Reshaping a minibinder for phosphopantetheine adenylyltransferase

The target is phosphopantetheine adenylyltransferase from Methanosarcina, an enzyme of coenzyme A biosynthesis.

Target sequence: MPKVAVGGTFQYFHDGHAKLIEKAFEIAEDGKVHIGLTSDEMLSKSHSVDNYEKRRNWLLQYIKEMGIPDDRYEITKLNDPYGPALEEDFDYIIVSPETYPVALKMNRIREEKGKKLLEIVYVEYVMAEDGIPISSTRIAKGEIDRHGRLKKNIKHCNTKN

Starting binder, 69 residues: SLIEIFAPFLTRWQRNPEEREKIIKDAEKYLKDYLEELKRNSDDDEEIKEAEEDVELFLDYLRRKAYSQ

Computed backbone of the complex, before any changes:
């Protein structure tokens, strides 16, 4: 069975995160997905990010809403950017644009150690209604919801629609 | 900023397997220009070194994927 890794901060869990998680379960088939969730210590300079427990609860809520049984995944706290995928026998790593550079560095380290390289599976951004990528920053600013729908009260936009 | 640059190239790569050599050439030119601009405008040696490594790894990955098939 394929051993699949996916990692992230998953702040304000949104459709971009959902697409990433869905791809991970697709690649794993009947196997187990190993989800690395960044610790608060890794994010000390990001003051607007929810703590680990809140981010974990949002992630769990969406996985359950997807209908995924609890025995199909595990969530591991990450205290470094690479986590267990650096050393362990993983087959795939599922990446967003934000985590793609980390996966490249991970494969360089694995190659230097004579380990099997991870197959990098890239998942592109999910676009909001205005054709701009969904991001946690835009949700935090109140520009969009977690599905990329524009908020009614964004009237200071300078463009006619 | 490198993430914002890599993402469109990765999307083109995924959607256009017949254009891989052209995508590599376009990425090489764009990223070399980006690194030159970064060196002119930054005095943070660690920022520059990290960007150079990220660009190298990105281009090497694309080249390996193009020539492995």
């Amino acid at each position: 069975m394929p051993k699949v890794a996916v990692g992230g901060t998953f702040q304000y869990f949104h459709d971009g995160h959902a697409k990433l998680i869905e791809k991970a379960f697709e690649i794993a088939e009947d196997g187990k997905v190993h989800i690395g969730l960044t610790s608060d210590e890794m994010l000390s300079k990001s003051h607007s990010v929810d703590n680990y427990e809140k981010r974990r609860n949002w992630l769990l809520q969406y996985i359950k809403e997807m209908g995924i049984p609890d025995d199909r995944y595990e969530i591991t706290k990450l205290n470094d950017p690479y986590g267990p995928a650096l050393e362990e026998d993983f087959d795939y790593i599922i990446v967003s644009p934000e985590t793609y550079p980390v996966a490249l560095k991970m494969n360089r380290i694995r190659e230097e150690k004579g380990k099997k390289l991870l197959e990098i599976v890239y998942v592109e951004y999910v676009m909001a209604e205005d054709g701009i990528p969904i991001s946690s920053t835009r949700i935090a600013k109140g520009e969009i919801d977690r599905h990329g729908r524009l908020k009614k009260n964004i009237k200071h936009c300078n463009t006619k629609n | 900023s490198l993430i914002e640059i890599f993402a469109p190239f990765l999307t083109r790569w995924q959607r256009n397997p017949e254009e891989r050599e052209k995508i590599i050439k376009d990425a090489e030119k764009y990223l070399k220009d980006y690194l030159e601009e970064l060196k002119r405008n930054s005095d943070d040696d660690e920022e520059i070194k990290e960007a150079e490594e990220d660009v190298e790894l990105f281009l090497d990955y694309l080249r390996r994927k193009a020539y492995s098939q």

The site spans a helical stretch of the target, including P97, Y100, P101, L104, K105, R108 and E111, a strand from E119 to Y122, and loop residues such as L117 and E124. The binder faces it with its first and third helices.

Every structure and outcome here is a computed prediction, unverified by experiment. Each step applies substitutions to the best design so far, called the reference, which at first is the starting binder.

Problem: Would ordering S1N+Q14R+A66Y give me a better binder?

Solution: No, a far worse one is predicted. The variant has no reliable pose, so its contacts are unknown. In the reference, binder S1 and A66 make no steady contact, while Q14, on the first helix, hydrogen bonds to the backbone of target Y122. Disturbing that bond is a plausible cause.

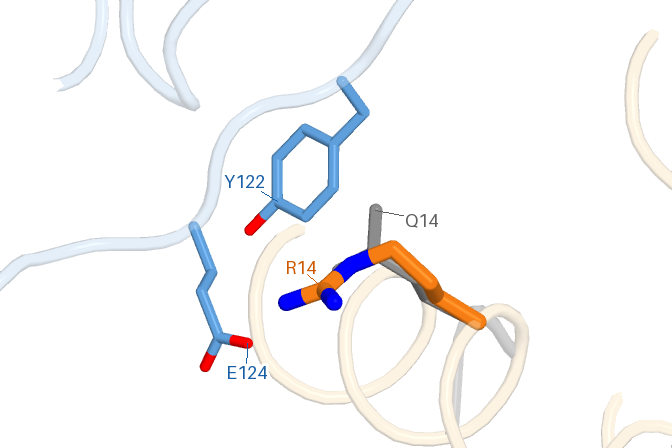
Q14R laid onto the earlier pose near target Y122 and E124, with the old side chain gray, the new one orange and target residues blue. Throughout, dashed lines are the polar contacts of just the one model drawn; only those that persist from model to model count as bonds in the text.

Problem: Is I3Q+F6A+R64K predicted to be the better binder?

Solution: No, it is predicted to be worse. Binder I3 rests against target P97 and E98, whereas Q3 lies against Y100 and P101. A6 only grazes target Y100, and K64 keeps the salt bridge to E111. Elsewhere, binder D54 loses its bridge to target K105, and D60 nears the like-charged E111. Those shifts, or a polar glutamine on a nonpolar patch, may explain the decline.

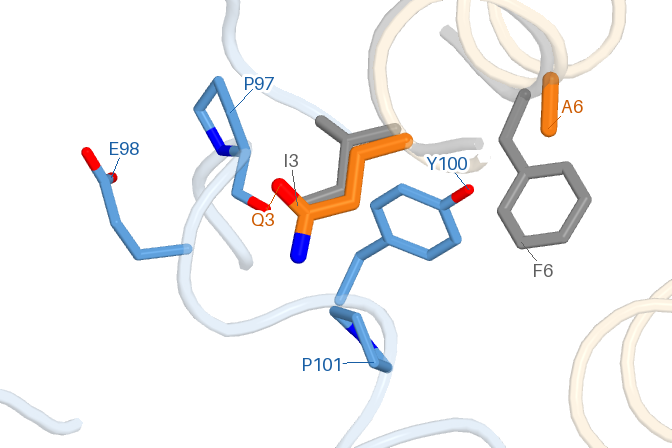
I3Q and F6A with target P97, E98, Y100 and P101, the old binder laid onto the new pose.

Problem: Is binding lower or higher after A7Y+E50D+F58W?

Solution: Much lower in the prediction, with no dependable pose. In the reference, binder A7 touches target P97, E50 pairs with K105, and F58 sits against Y100 and L104. Larger rings at two packed positions could crowd the interface, and the shorter aspartate may struggle to reach the lysine.

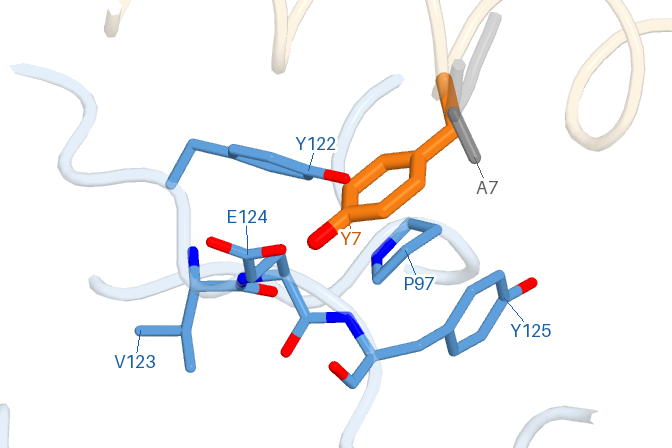
A7Y laid onto the earlier pose, beside target P97 and Y122 through Y125.

Problem: Is I3M+D54L+D60S bad news for binding?

Solution: No, good news: predicted binding rises, and this becomes the reference. Binder M3 contacts target E98 and P101, trading away P97. On the third helix, L54 gives up the aspartate's salt bridge to target K105 and settles against P101. Position 60 makes no steady contact either way. Nonpolar side chains suit a proline ring, so covering P101 may be the benefit, though no substitution can claim it alone.

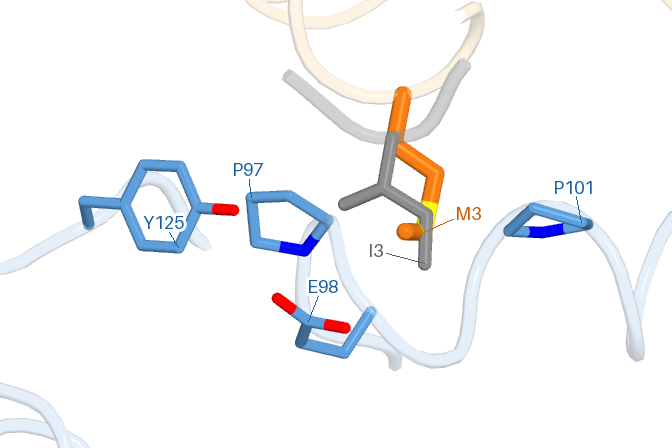
I3M near target P97, E98, P101 and Y125.

Problem: What's the binding verdict on Q14F+E50Q+F58Y?

Solution: Unfavorable: predicted binding is much weaker, and no trustworthy pose emerges. A phenylalanine side chain cannot make binder Q14's hydrogen bond, and Q50 lacks the charge to pair with target K105. Binder Y58 adds a hydroxyl where F58 meets target Y100 and the nonpolar L104. Any of these could be responsible.

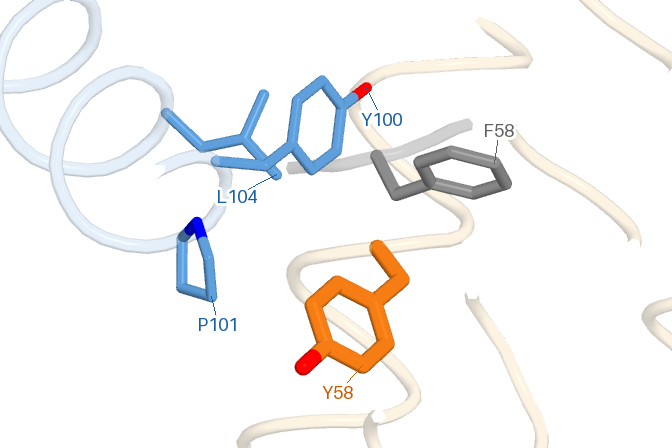
F58Y beside target Y100, P101 and L104.

Problem: Would F6L+Q14M+E53I give me a better binder than I have now?

Solution: No, the prediction is far worse. Binder F6 touches target Y100 in this reference, but L6 does not. M14 still lies against target Y122 without bonding to its backbone, and I53 only brushes R108, with which E53 forms a salt bridge. Every Q14 replacement so far accompanies a large drop, suggesting that its hydrogen bond matters, though none is tested alone.

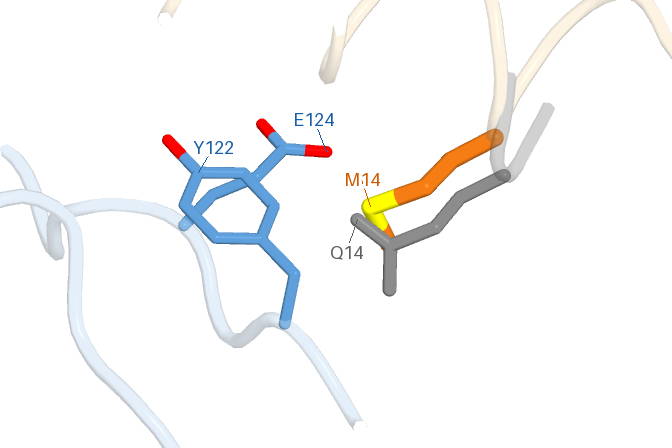
Q14M next to target Y122 and E124.

Problem: Is F6A+F58L+K65M predicted to be the better binder?

Solution: Yes, and it becomes the reference. Binder L58 keeps phenylalanine's contacts with target Y100 and L104. A6 leaves Y100, while binder M3 shifts onto it from E98. M65 rests against target E119 in place of a salt bridge, and the bridges from binder R15 and E50 also disappear. A better nonpolar fit around target Y100 may outweigh those losses, since exposed charge pairs often contribute little.

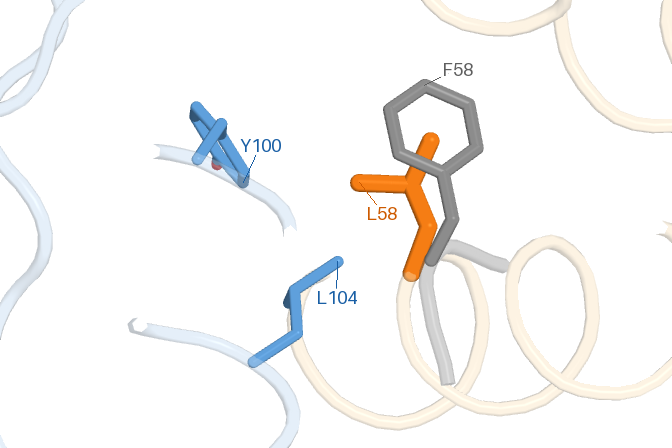
F58L against target Y100 and L104.

Problem: Does binding go down or up with E53Q+L58F+R64E?

Solution: It is predicted to go far down. Binder position 53 has no steady contact before or after, and F58 touches the same target residues as L58. Binder E64 still meets target L117, but replaces the salt bridge to E111 with neighboring negative charges. That repulsion is the likeliest culprit, although binder T11 also loses the hydrogen bond it now makes to target E124.

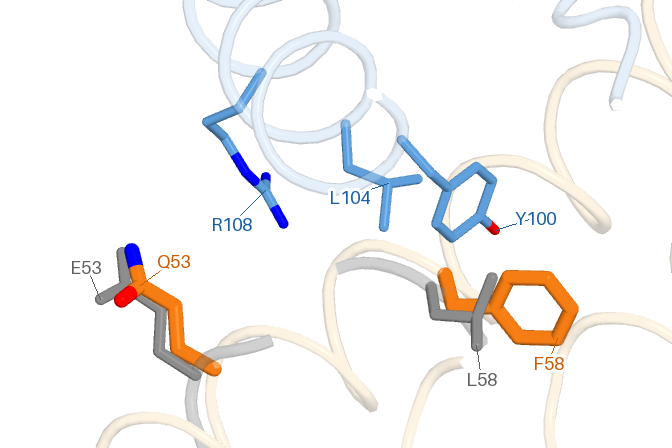
L58F and E53Q with target Y100, L104 and R108.

Problem: Is L2F+R40E bad news for binding?

Solution: No, predicted binding improves, and both substitutions enter the reference. Binder L2 has no steady partner, but F2 reaches target L104, plausibly burying more nonpolar surface. Position 40, on the second helix, makes no steady contact, though its charge reversal could act indirectly. The salt bridges from binder R15 to target E124 and from binder E50 to target K105 return.

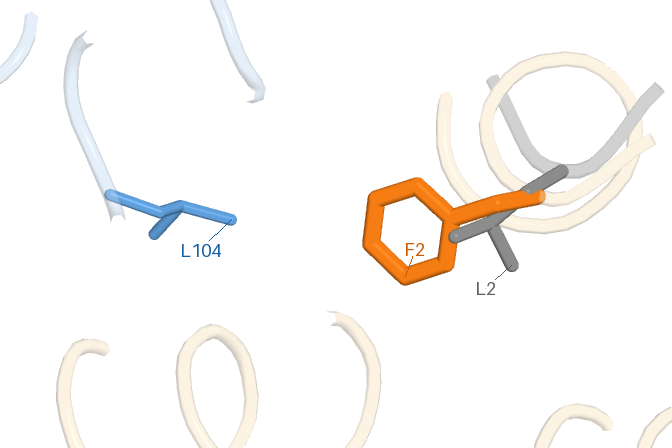
L2F beside target L104.

Problem: What's the verdict on T11L+E56D+R64K?

Solution: Indifferent: no real change is predicted, so the reference stays. Binder L11 gives up threonine's hydrogen bond to target E124 but leans against both E124 and Y122, which may compensate. Position 56 has no steady partner. Binder K64 preserves arginine's salt bridge to target E111 and its contact with L117.

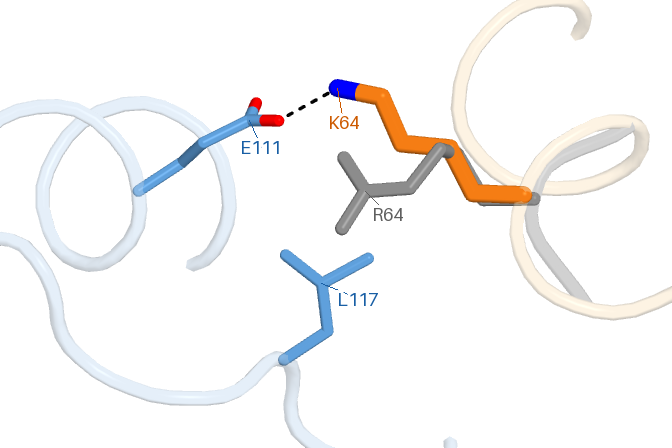
R64K with target E111 and L117.

Problem: Would ordering M3F+L10M+L57Y give me a better binder?

Solution: No, it is expected to be far worse. Binder M3 now spans target P97, Y100 and P101, while the stiffer F3 touches only P97. Binder M10 retains target Y100 and Y122, and Y57 retains L104, K105 and R108. Lost coverage at position 3 may contribute, but unchanged partners reveal little about the other substitutions.

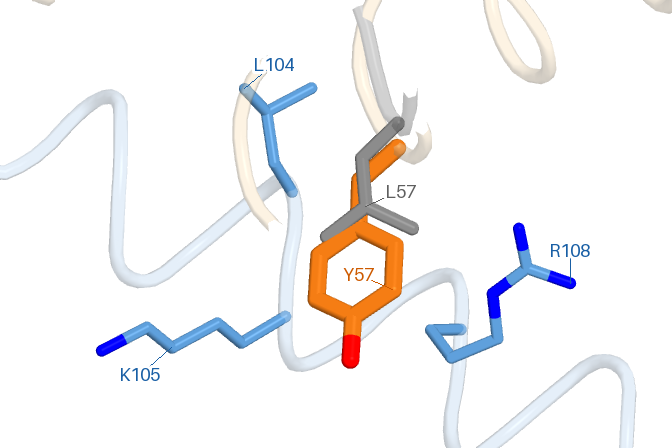
L57Y near target L104, K105 and R108.

Problem: Is F2L+A7L+L58I predicted to be the better binder?

Solution: No, it is predicted to be worse. Binder L2 loses target L104, and I58, which branches nearer the backbone than leucine, leaves Y100 and hardly reaches L104. Binder L7 gains contact with target P97 and Y122, but M3 loses P97, L10 loses Y122, and T11 loses its bond to E124. The larger L7 may displace its neighbors while the nonpolar patch is left less covered.

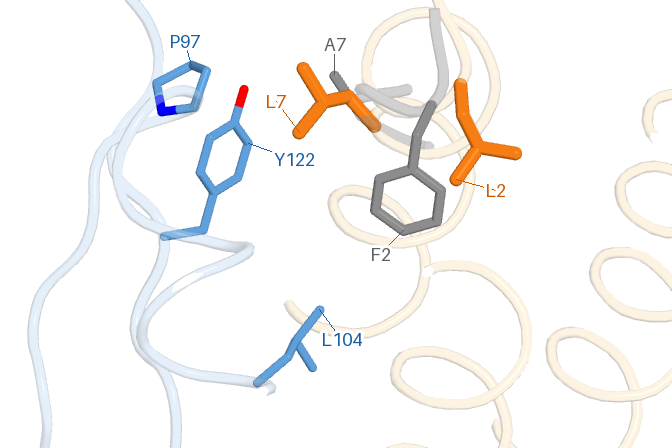
A7L and F2L with target P97, L104 and Y122.

Problem: Is binding lower or higher after T11L+R64K?

Solution: Neither; it is predicted to be essentially the same. Binder L11 again swaps a hydrogen bond for packing against target Y122 and E124, and K64 holds E111. The result matches the version with E56D, so that substitution appears to matter little.

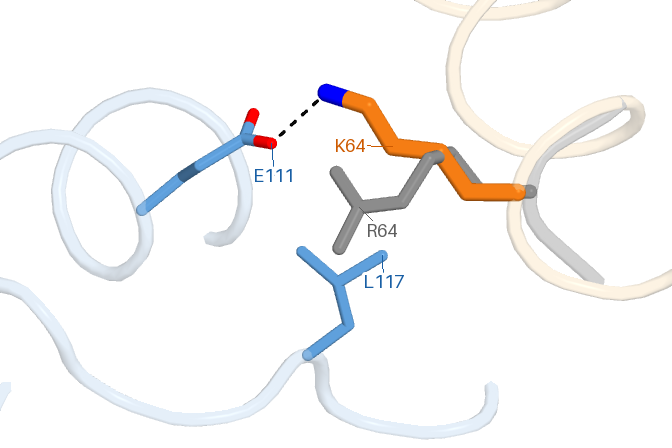
R64K beside target E111 and L117.

Problem: Is E56D+R64K bad news for binding?

Solution: No, the predicted news is neutral. Binder K64 again stands in for arginine at target E111 and L117. D56 forms a new salt bridge with target R108, yet the design does no better, so an added charge pair need not bring a gain.

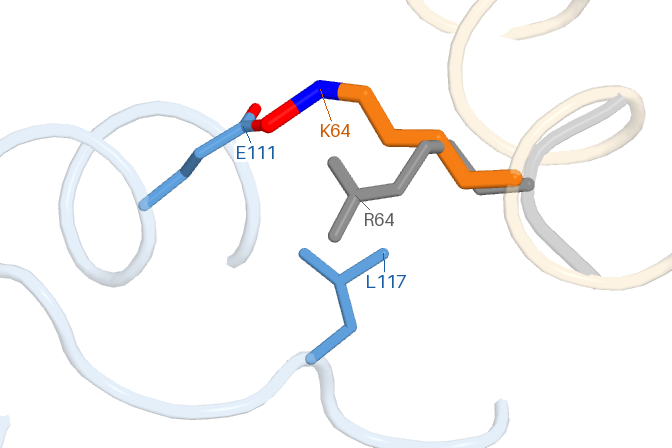
R64K alongside target E111 and L117.

Problem: What's the binding verdict on D33E+K39R?

Solution: Indifferent, with no real change predicted. Both positions lie on the binder's second helix, keep their charges and make no steady target contact, which probably explains the result.

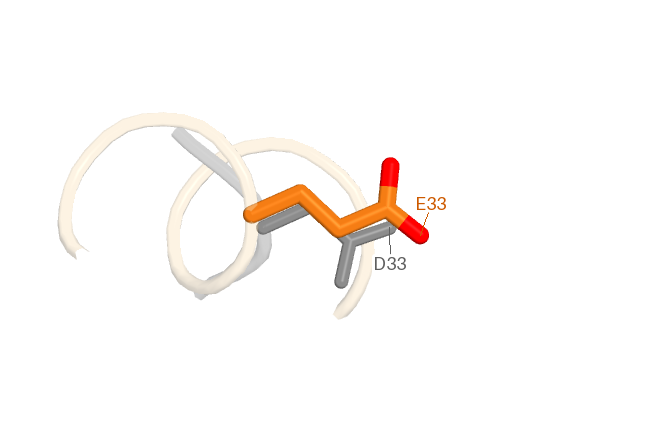
D33E, with no target residue close enough to be drawn.

Problem: Would M3E+L57Y give me a better binder than I have now?

Solution: No, a far worse one is predicted. Binder E3 keeps only target P101, losing P97 and Y100, and brings a charge to a nonpolar patch. Binder Y57 keeps leucine's partners, while R15 loses its bridge to target E124. Both L57Y variants fall sharply, but both also replace M3, so the blame cannot be separated.

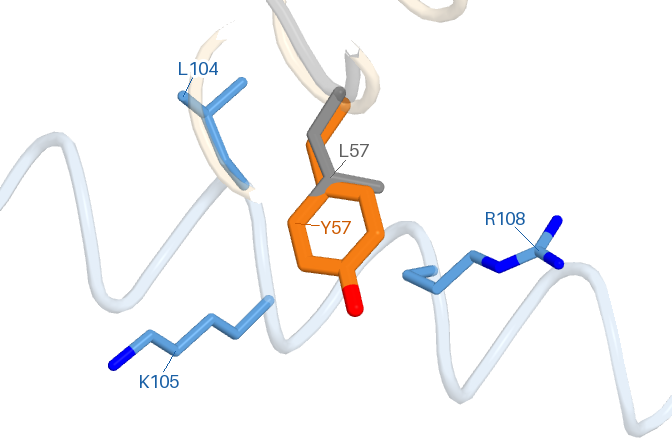
L57Y with target L104, K105 and R108.

The best design overall is the reference reached at the L2F+R40E step, carrying L2F+I3M+F6A+R40E+D54L+F58L+D60S+K65M. It is predicted to be far better than the start, with a confidently modelled interface.

Final binder: SFMEIAAPFLTRWQRNPEEREKIIKDAEKYLKDYLEELKENSDDDEEIKEAEELVELLLSYLRRMAYSQ

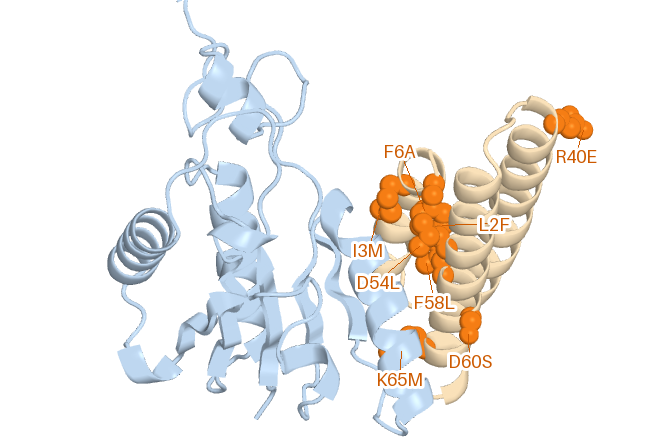
The final complex, with the target pale blue, the binder pale orange and side chains that differ from the start as orange spheres.

The predictions favor nonpolar coverage of target P97, Y100, P101 and L104, here supplied by binder F2, M3, L10, L54, L57 and L58. Shape seems to count as well. The favored design has a flexible methionine at 3, a small alanine at 7 and leucines at 57 and 58. Variants with polar or aromatic residues at 3, bulk at 7, tyrosine at 57, or isoleucine, tyrosine or tryptophan at 58 all fare worse, always alongside other changes.

Along the target strand, the predictions favor keeping binder Q14 and Y61, which hydrogen bond to the backbones of target Y122 and I120. Binder position 11 accepts threonine or leucine, and M65 serves beside target E119. Opposite target E111, binder position 64 suits a positive side chain, arginine or lysine, and an acid is best avoided. Binder R15, E50 and E53 add salt bridges to target E124, K105 and R108, but such pairs come and go, and the predictions appear to favor well-fitted packing over adding more.